A binder for this GOLD domain-containing protein must cover a surface, built mostly of strands, where aromatic and aliphatic side chains lie among amides and charges. The problem is to bury the greasy groups without leaving their polar neighbors short of partners. All structures and binding outcomes here come from computational prediction, and none has been measured.

Target: MKKIALFLVLVVTLFSCTTDNNDRENFNFDILPVESYILPESFKLGETYEIKLKYQRPTSCHIYQGLYYDKNLNTRTIAIQTATKANQVCTLELPPLSEVSFNFLVTATGSYIFKFYKGKDADDKNLFESVEIQVIP

Starting nanobody: DVQLVESGGGVVQPGGSLRLSCVASGYTFSLLFMGWYRQAPGKEREKVAHIFGQNIAEYADSAKGRFTISRDESKNTVYLQMNSLRPEDTAAYYCRAYTLNADKDYWGQGTLVTVSS

The predicted pose of the binder on its target:
């Protein structure tokens, strides 16, 4: 067996094993934690606030897909939705923190509870950081 | 409490098509992370496809190019369009839902797909 034939066979088999000739758009979905957030000390009834968030993309290939935003009574649960395309080559370097915001109109008295997703613990349970913000009439 | 009801299974010849439906209730539909799994006799349950948000689809290698997952917000329904069916696609197909605020998965009762001559 000639050395050239061995290298060609190895290269061909590696490409055949690692590539799909029928590529189509396929995605991996990732829910990312909120790294940090900016909230006012209190809300004023009837006012709108811009709530700014930061999050860490694990790779340069993660594309923002909007906020997970669950409204339940006075509680708001927030996480970052992202996707990666299959078969993308991503850089090894960690990208800079990404920023996103949403506008929040204060329509109820009492308080609001913001639950920010913080990832999973060692038991694969979802972790949250909760902040209660009072509403001043 | 999330409830999932699958339908659309049946018997089909190789090369045929089926469309599975999963109707969800008991939670805000847009916040459910939903997908399809299947379990052939004597095998472990395996992912077929997931759908997130409006257009983010994730497929197992066995489903790529043949199956399409989609959702209809107006009907609280997730679909699995299965084309070019093969005998190895024979399985019970289960709808799955998940949400961040619950520490469990929700499963339907399953719908049987049989691909045979």
């Amino acid at each position: 067996m000639k050395k050239i034939a061995l290298f060609l066979v190895l290269v061909v088999t590696l490409f055949s094993c690692t590539t799909d000739n029928n590529d189509r758009e396929n995605f991996n979905f990732d829910i990312l934690p909120v790294e940090s957030y900016i909230l006012p000390e209190s809300f004023k009834l009837g006012e709108t606030y811009e709530i700014k968030l930061k999050y860490q993309r694990p790779t340069s290939c993660h594309i923002y897909q909007g906020l997970y935003y669950d409204k339940n009574l006075n509680t708001r649960t927030i996480a970052i939705q992202t996707a990666t395309k299959a078969n993308q080559v991503c850089t090894l370097e960690l990208p800079p923190l990404s920023e996103v915001s949403f506008n929040f109109l204060v329509t109820a008295t009492g308080s609001y509870i913001f639950k920010f997703y913080k990832g999973k613990d060692a038991d694969d349970k979802n972790l949250f950081e909760s902040v209660e913000i009072q509403v001043i009439p | 409490d999330v409830q999932l009801v699958e339908s659309g299974g049946g018997v089909v010849q190789p090369g045929g098509s089926l469309r599975l439906s999963c109707v969800a209730s008991g939670y805000t539909f847009s916040l459910l992370f939903m997908g399809w799994y299947r379990q052939a006799p004597g095998k472990e349950r395996e992912k077929v496809a997931h759908i997130f948000g409006q257009n983010i689809a994730e497929y197992a290698d066995s489903a790529k190019g043949r199956f399409t997952i989609s959702r209809d917000e107006s009907k609280n329904t997730v679909y699995l369009q299965m084309n070019s069916l093969r005998p190895e696609d024979t399985a019970a197909y289960y709808c799955r839902a998940y949400t961040l605020n619950a520490d469990k998965d929700y499963w339907g009762q399953g719908t049987l797909v049989t691909v045979s001559s």

Numbering runs sequentially along each chain, without antibody conventions. Initially, the binder's CDR1 meets target Tyr68 and Asp70, CDR2 lies along target Asn26 to Phe29, and CDR3 reaches target Tyr68, Asp70 and Asn126. Substitutions always refer to the binder, and each variant is compared with the template, the best design so far.

With Y27R and Y59H, the modelled interaction gets weaker. Arg27 turns a hydrogen bond with target Asp70 into a salt bridge, but His59 loses the tyrosine's hold on target Arg24 and Asn26. The pose shifts, and the new charge pair apparently cannot cover the losses.

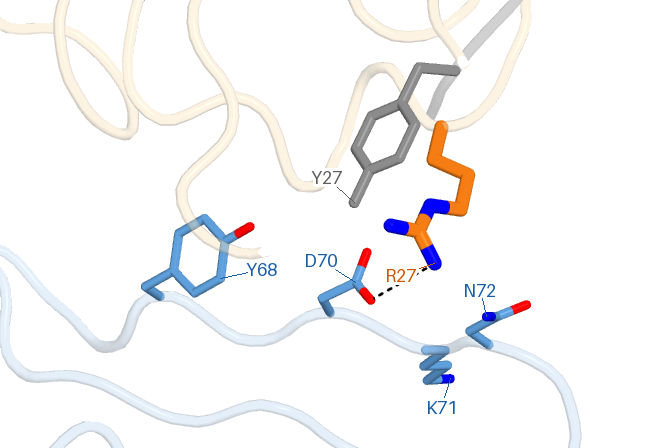
Y27R near target Asp70 and Asn72, with the old side chain gray, the new one orange and target residues blue. These views use one predicted model apiece and draw its polar contacts as dashes; the text counts only contacts that most of the models share.

F33N, I56K and L100I together underperform badly in silico, yielding no reliable pose. In the template, all three positions make hydrophobic contacts, variously with target Phe27, Phe29, Ile31 and Tyr68. Putting an amide and a charge there plausibly costs burial.

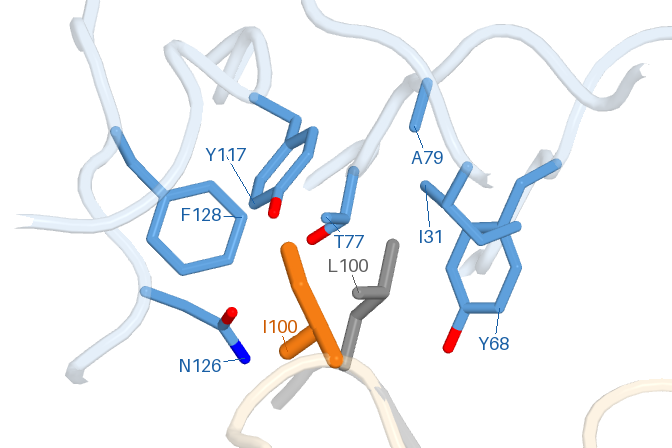
L100I laid onto the template's pose, near target Ile31, Tyr68 and Tyr117.

Predicted binding is far weaker with F52L, N101E and D103I, and the complex is uncertain. Binder Phe52 had rested on target Phe29, while Asn101 hydrogen-bonded to target Asp70, Thr77 and Lys115. Glutamate beside Asp70 may be repelled.

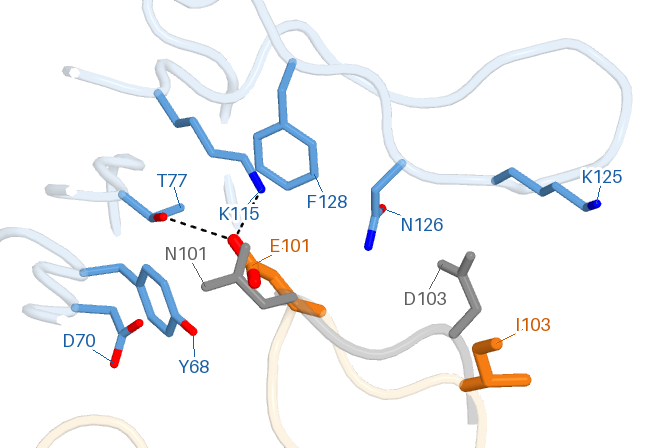
N101E and D103I near target Asp70, Lys115 and Asn126.

The E58M and N101Q variant is inferior by the score. Met58 trades target Asn28 for Phe29. Gln101 keeps the hydrogen bond to target Asp70 and adds Tyr68, but loses those to Thr77 and Lys115, so the longer amide may fit this pocket less well.

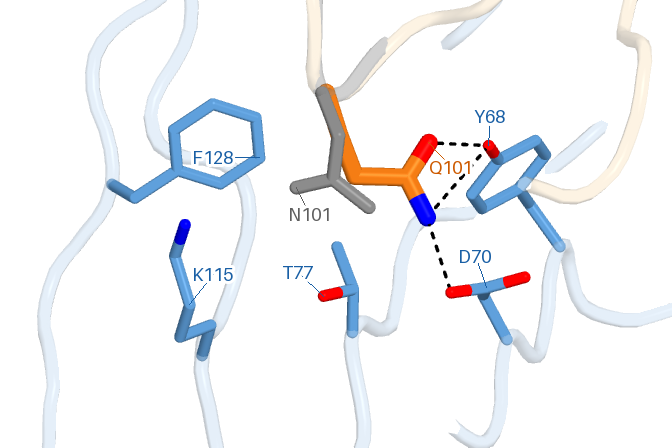
N101Q among target Tyr68, Asp70, Thr77 and Lys115.

G53S with N55D is predicted to bind more tightly and becomes the template. Ser53 supplies a hydroxyl, which glycine lacks, to hydrogen-bond with target Gln81; position 55 has no stable contact before or after. The pose shifts, and binder Ser30 forms backbone hydrogen bonds with target Tyr68 and Asp70 as binder Tyr27 and Leu31 let go. This rearrangement may matter as much as the hydroxyl.

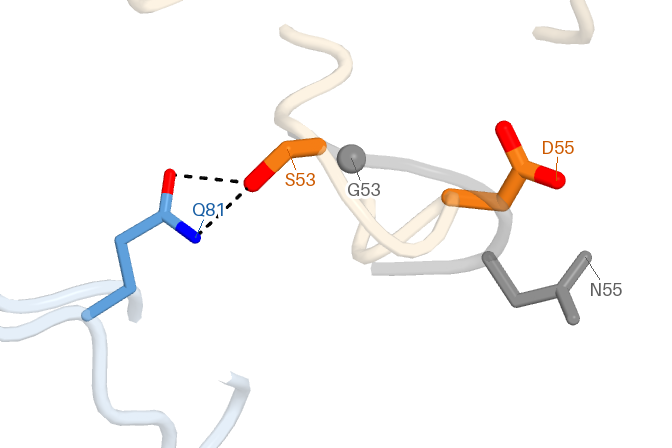
G53S and N55D with target Gln81.

Combining I56A and Y98W makes the modelled interaction much weaker. Ala56 gives up the isoleucine's packing on target Phe27, Phe29 and Gln65, and Trp98 loses the tyrosine's hydrogen bond to target Asn126. The binder moves, breaking its Ser30 backbone bonds.

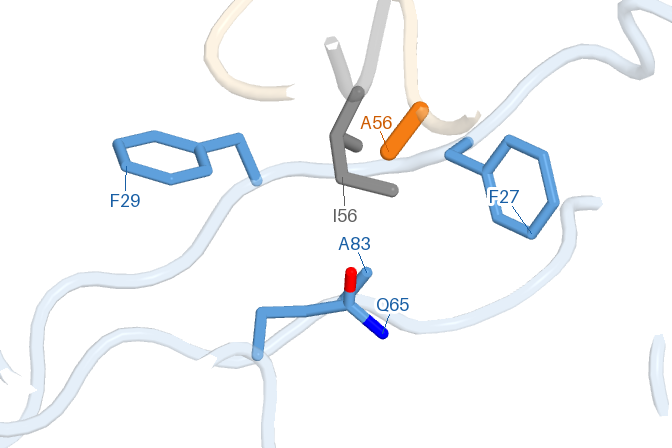
I56A near target Phe27, Phe29 and Gln65.

T28Q, I56F and L100I give a far inferior score and no dependable pose. Binder Thr28 was peripheral, whereas Ile56 lay on target Phe27 and Phe29, and Leu100 on target Tyr68 and Tyr117. Extra bulk at 56 or altered branching at 100 could spoil that fit.

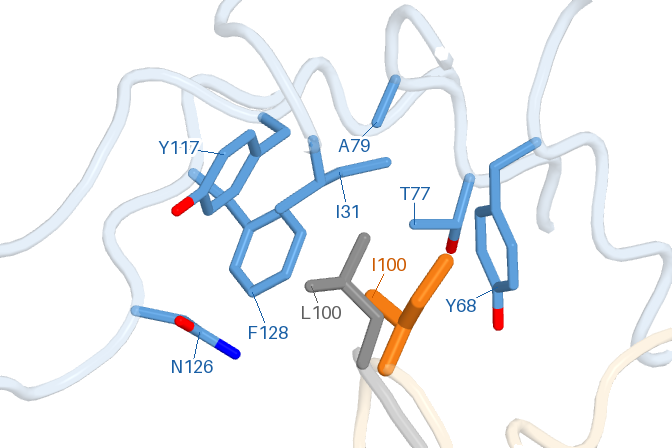
L100I superimposed on the template's pose, near target Tyr68, Tyr117 and Asn126.

L32M plus Y59S is predicted to bind far more weakly, with its placement unresolved. Binder Leu32 had nestled against target Phe29, Ile31 and Tyr68, a patch that flexible methionine may fill less well. Binder Tyr59 had made a backbone hydrogen bond to target Asn26.

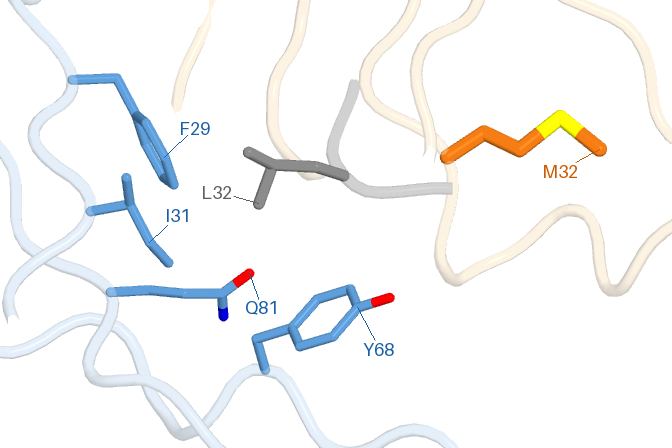
L32M laid onto the template's pose, beside target Phe29, Ile31 and Tyr68.

F29Y and S30T outperform the template in silico and are carried forward. Binder Tyr29 still lies against target Asp70 and now reaches Asn72, polar surroundings that suit a hydroxyl. Thr30 preserves the serine's hydrogen bonds with target Tyr68 and Asp70, and its branching may steady the loop.

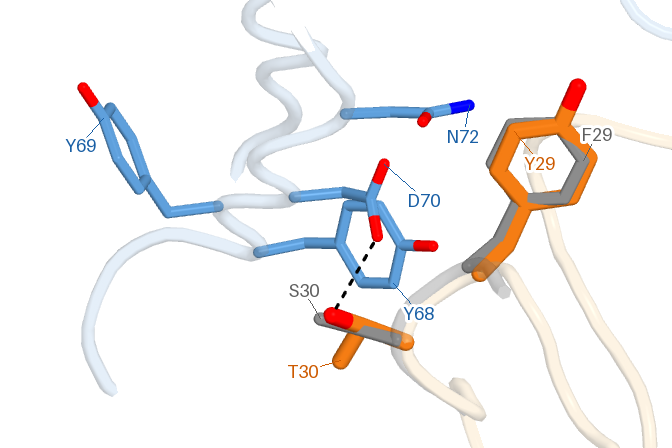
S30T and F29Y near target Tyr68, Asp70 and Asn72.

With T30N, A57V and N101D, predicted binding is weaker. Asp101 loses the hydrogen bond to target Asp70 and puts a like charge beside it, a probable penalty. Asn30 redirects its side-chain bond from target Asp70 to the Tyr69 backbone, and Val57 loses the backbone pairing with target Phe27.

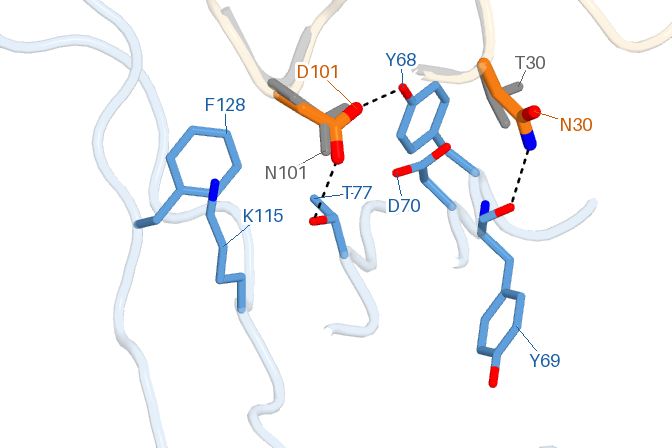
N101D and T30N near target Tyr68, Tyr69, Asp70 and Thr77.

Y29F with D103W underperforms severely in silico, leaving no trustworthy pose. Binder Asp103 had formed a salt bridge with target Lys120 and a hydrogen bond to the Asn126 backbone. Earlier templates tolerated phenylalanine at 29, so the bulky, uncharged tryptophan is the likelier cause.

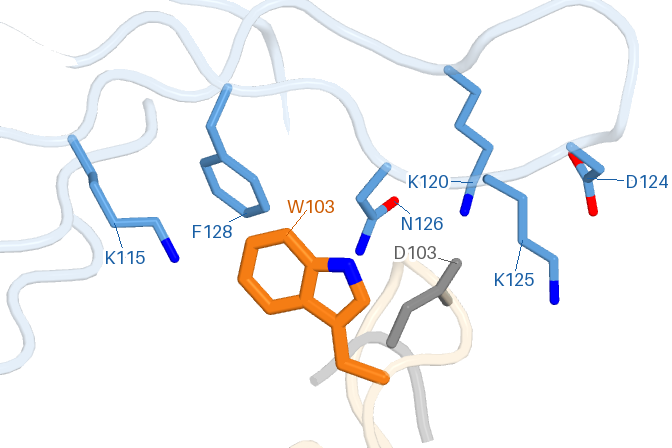
D103W placed on the template's pose, near target Lys120 and Asn126.

S53G and I56A leave the score essentially unchanged, and the template stays. Gly53 loses the hydrogen bond to target Gln81, and Ala56 keeps target Phe27 but releases Gln65. New contacts, including binder Phe33 on target Phe29, may compensate. Alanine is thus tolerable at 56 here, which casts suspicion on Trp98 in the earlier pairing.

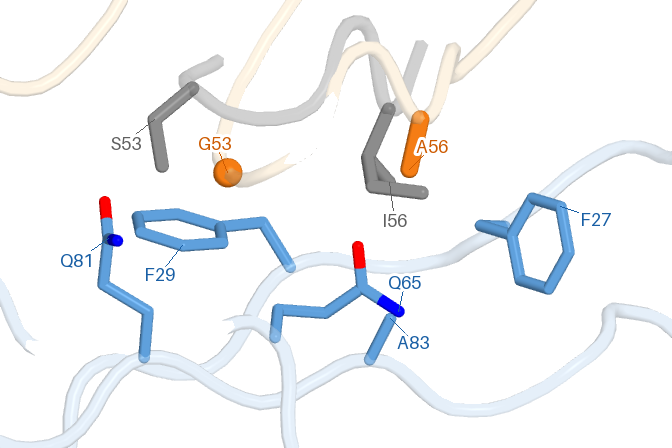
I56A and S53G near target Phe27, Gln65 and Gln81.

For Y59D and D103I, the modelled interaction gets far weaker and no clear pose emerges. The binder loses the ring that lay against target Asn26 and the carboxylate that paired with target Lys120. Either loss could be responsible.

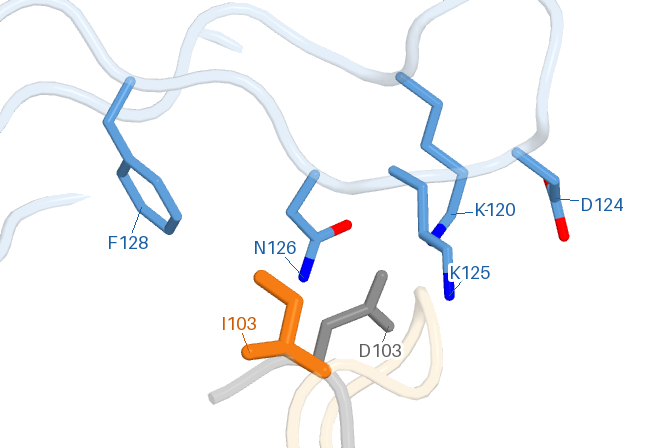
D103I laid onto the template's pose, near target Lys120 and Asn126.

The F52V, E58D and L100H variant is predicted to bind much more weakly, without a credible pose. Binder Phe52 and Glu58 had both contacted target Phe29, which shorter side chains may not reach. Histidine also brings polarity to the leucine's seat among target Ile31, Tyr68, Tyr117 and Phe128.

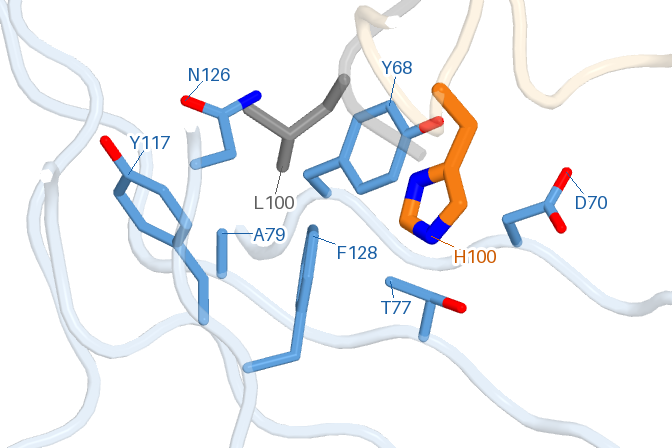
L100H overlaid on the template's pose, near target Tyr68, Tyr117 and Phe128.

Q54E together with A57S underperforms in silico. Ser57 retains the backbone pairing with target Phe27, while Glu54 only grazes target Gln65, against which the glutamine had packed. The cost of shedding water from a charge may explain the retreat.

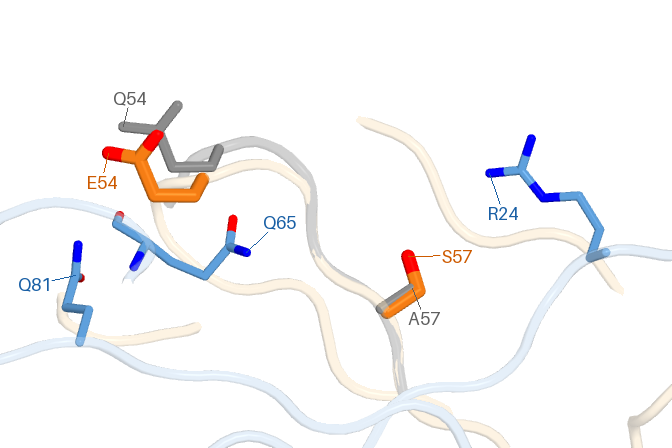
A57S and Q54E with target Arg24, Gln65 and Gln81.

After I56V, Y98K and L100N, predicted binding is far weaker and the pose is undetermined. Val56 offers less surface to target Phe27, Lys98 replaces the ring that hydrogen-bonded to target Asn126, and Asn100 brings an amide to an aromatic patch. Their effects cannot be separated.

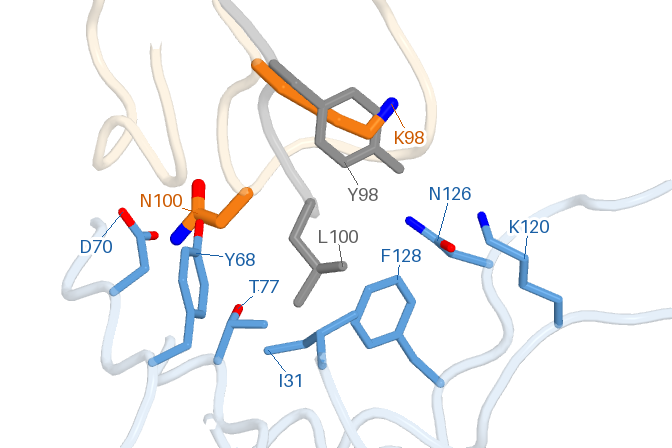
L100N and Y98K laid onto the template's pose, near target Tyr68, Asn126 and Phe128.

L31F, F52Y and Q54L prove superior by the score and form the new template. Leu54 packs on target Gly66, where the glutamine had touched Gln65; the absent side chain of glycine may leave room for a nonpolar group. Tyr52 stays on target Phe29, and Phe31, like the leucine, only brushes target Tyr68. Binder Ile56 moves from target Phe27 to Phe29 and Gln81, Ser53 now bonds to Gln81 through its backbone, and Ala57 loses its backbone pairing. The contacts single out no one substitution.

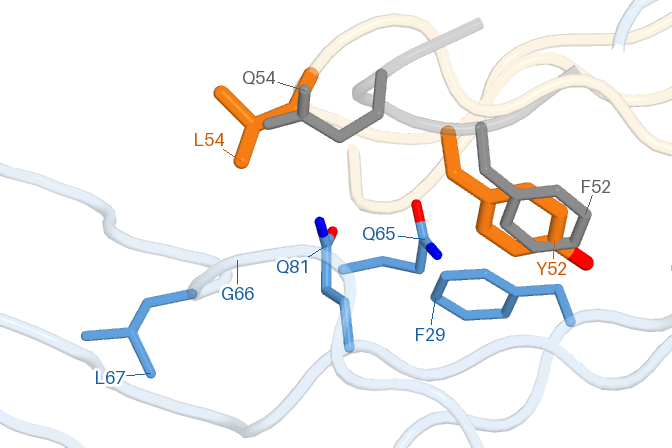
Q54L and F52Y near target Phe29, Gln65 and Gly66.

Y59F and D103K make the modelled interaction far weaker, with no convincing pose. Binder Tyr59 was by now scarcely touching target Asn26, whereas Asp103 hydrogen-bonded to the target Asn126 backbone. Reversing its charge near target Lys120 and Lys125 is the more plausible cause.

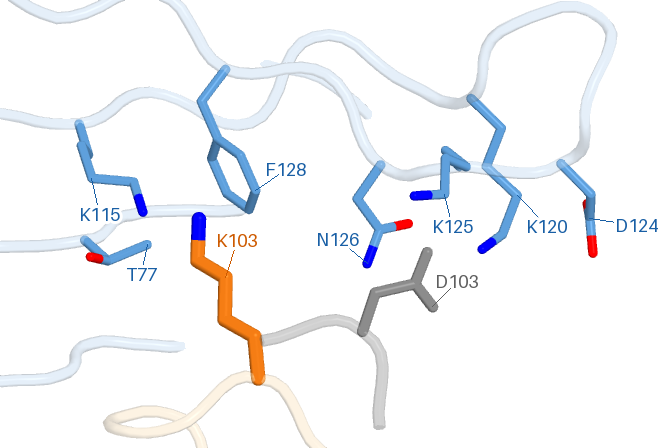
D103K placed on the template's pose, near target Lys120, Lys125 and Asn126.

The best design carries F29Y, S30T, L31F, F52Y, G53S, Q54L and N55D. It has a confidently modelled interface and is predicted to bind far more tightly than the start.

Final nanobody: DVQLVESGGGVVQPGGSLRLSCVASGYTYTFLFMGWYRQAPGKEREKVAHIYSLDIAEYADSAKGRFTISRDESKNTVYLQMNSLRPEDTAAYYCRAYTLNADKDYWGQGTLVTVSS

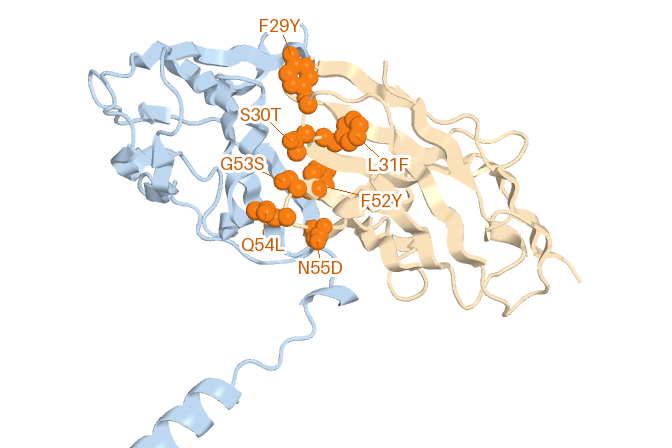
The final complex, with the target pale blue, the binder pale orange and side chains that differ from the start as orange spheres.

The predictions favor nonpolar cover for the target's aromatic patch: binder Leu32 on target Phe29, Ile31 and Tyr68, an aromatic ring at 52 on target Phe29, and Leu100 on target Tyr68, Tyr117 and Phe128. Binder Leu54 extends that cover to target Gly66, while Ile56 can shrink to alanine in at least one setting.

Around target Asp70, they favor neutral polar partners: Tyr29, a small hydroxyl-bearing residue at 30, and Asn101. Binder Tyr98 and Asp103 hold target Asn126, Ser53 bonds to target Gln81, and Glu58 bonds to the target Phe29 backbone.

The predictions argue against acids at binder positions 54 and 101, hydrophobic or positive side chains at 103, and replacing Tyr59, Tyr98 or Leu100. Since every variant combines substitutions, these position-by-position preferences remain inferences.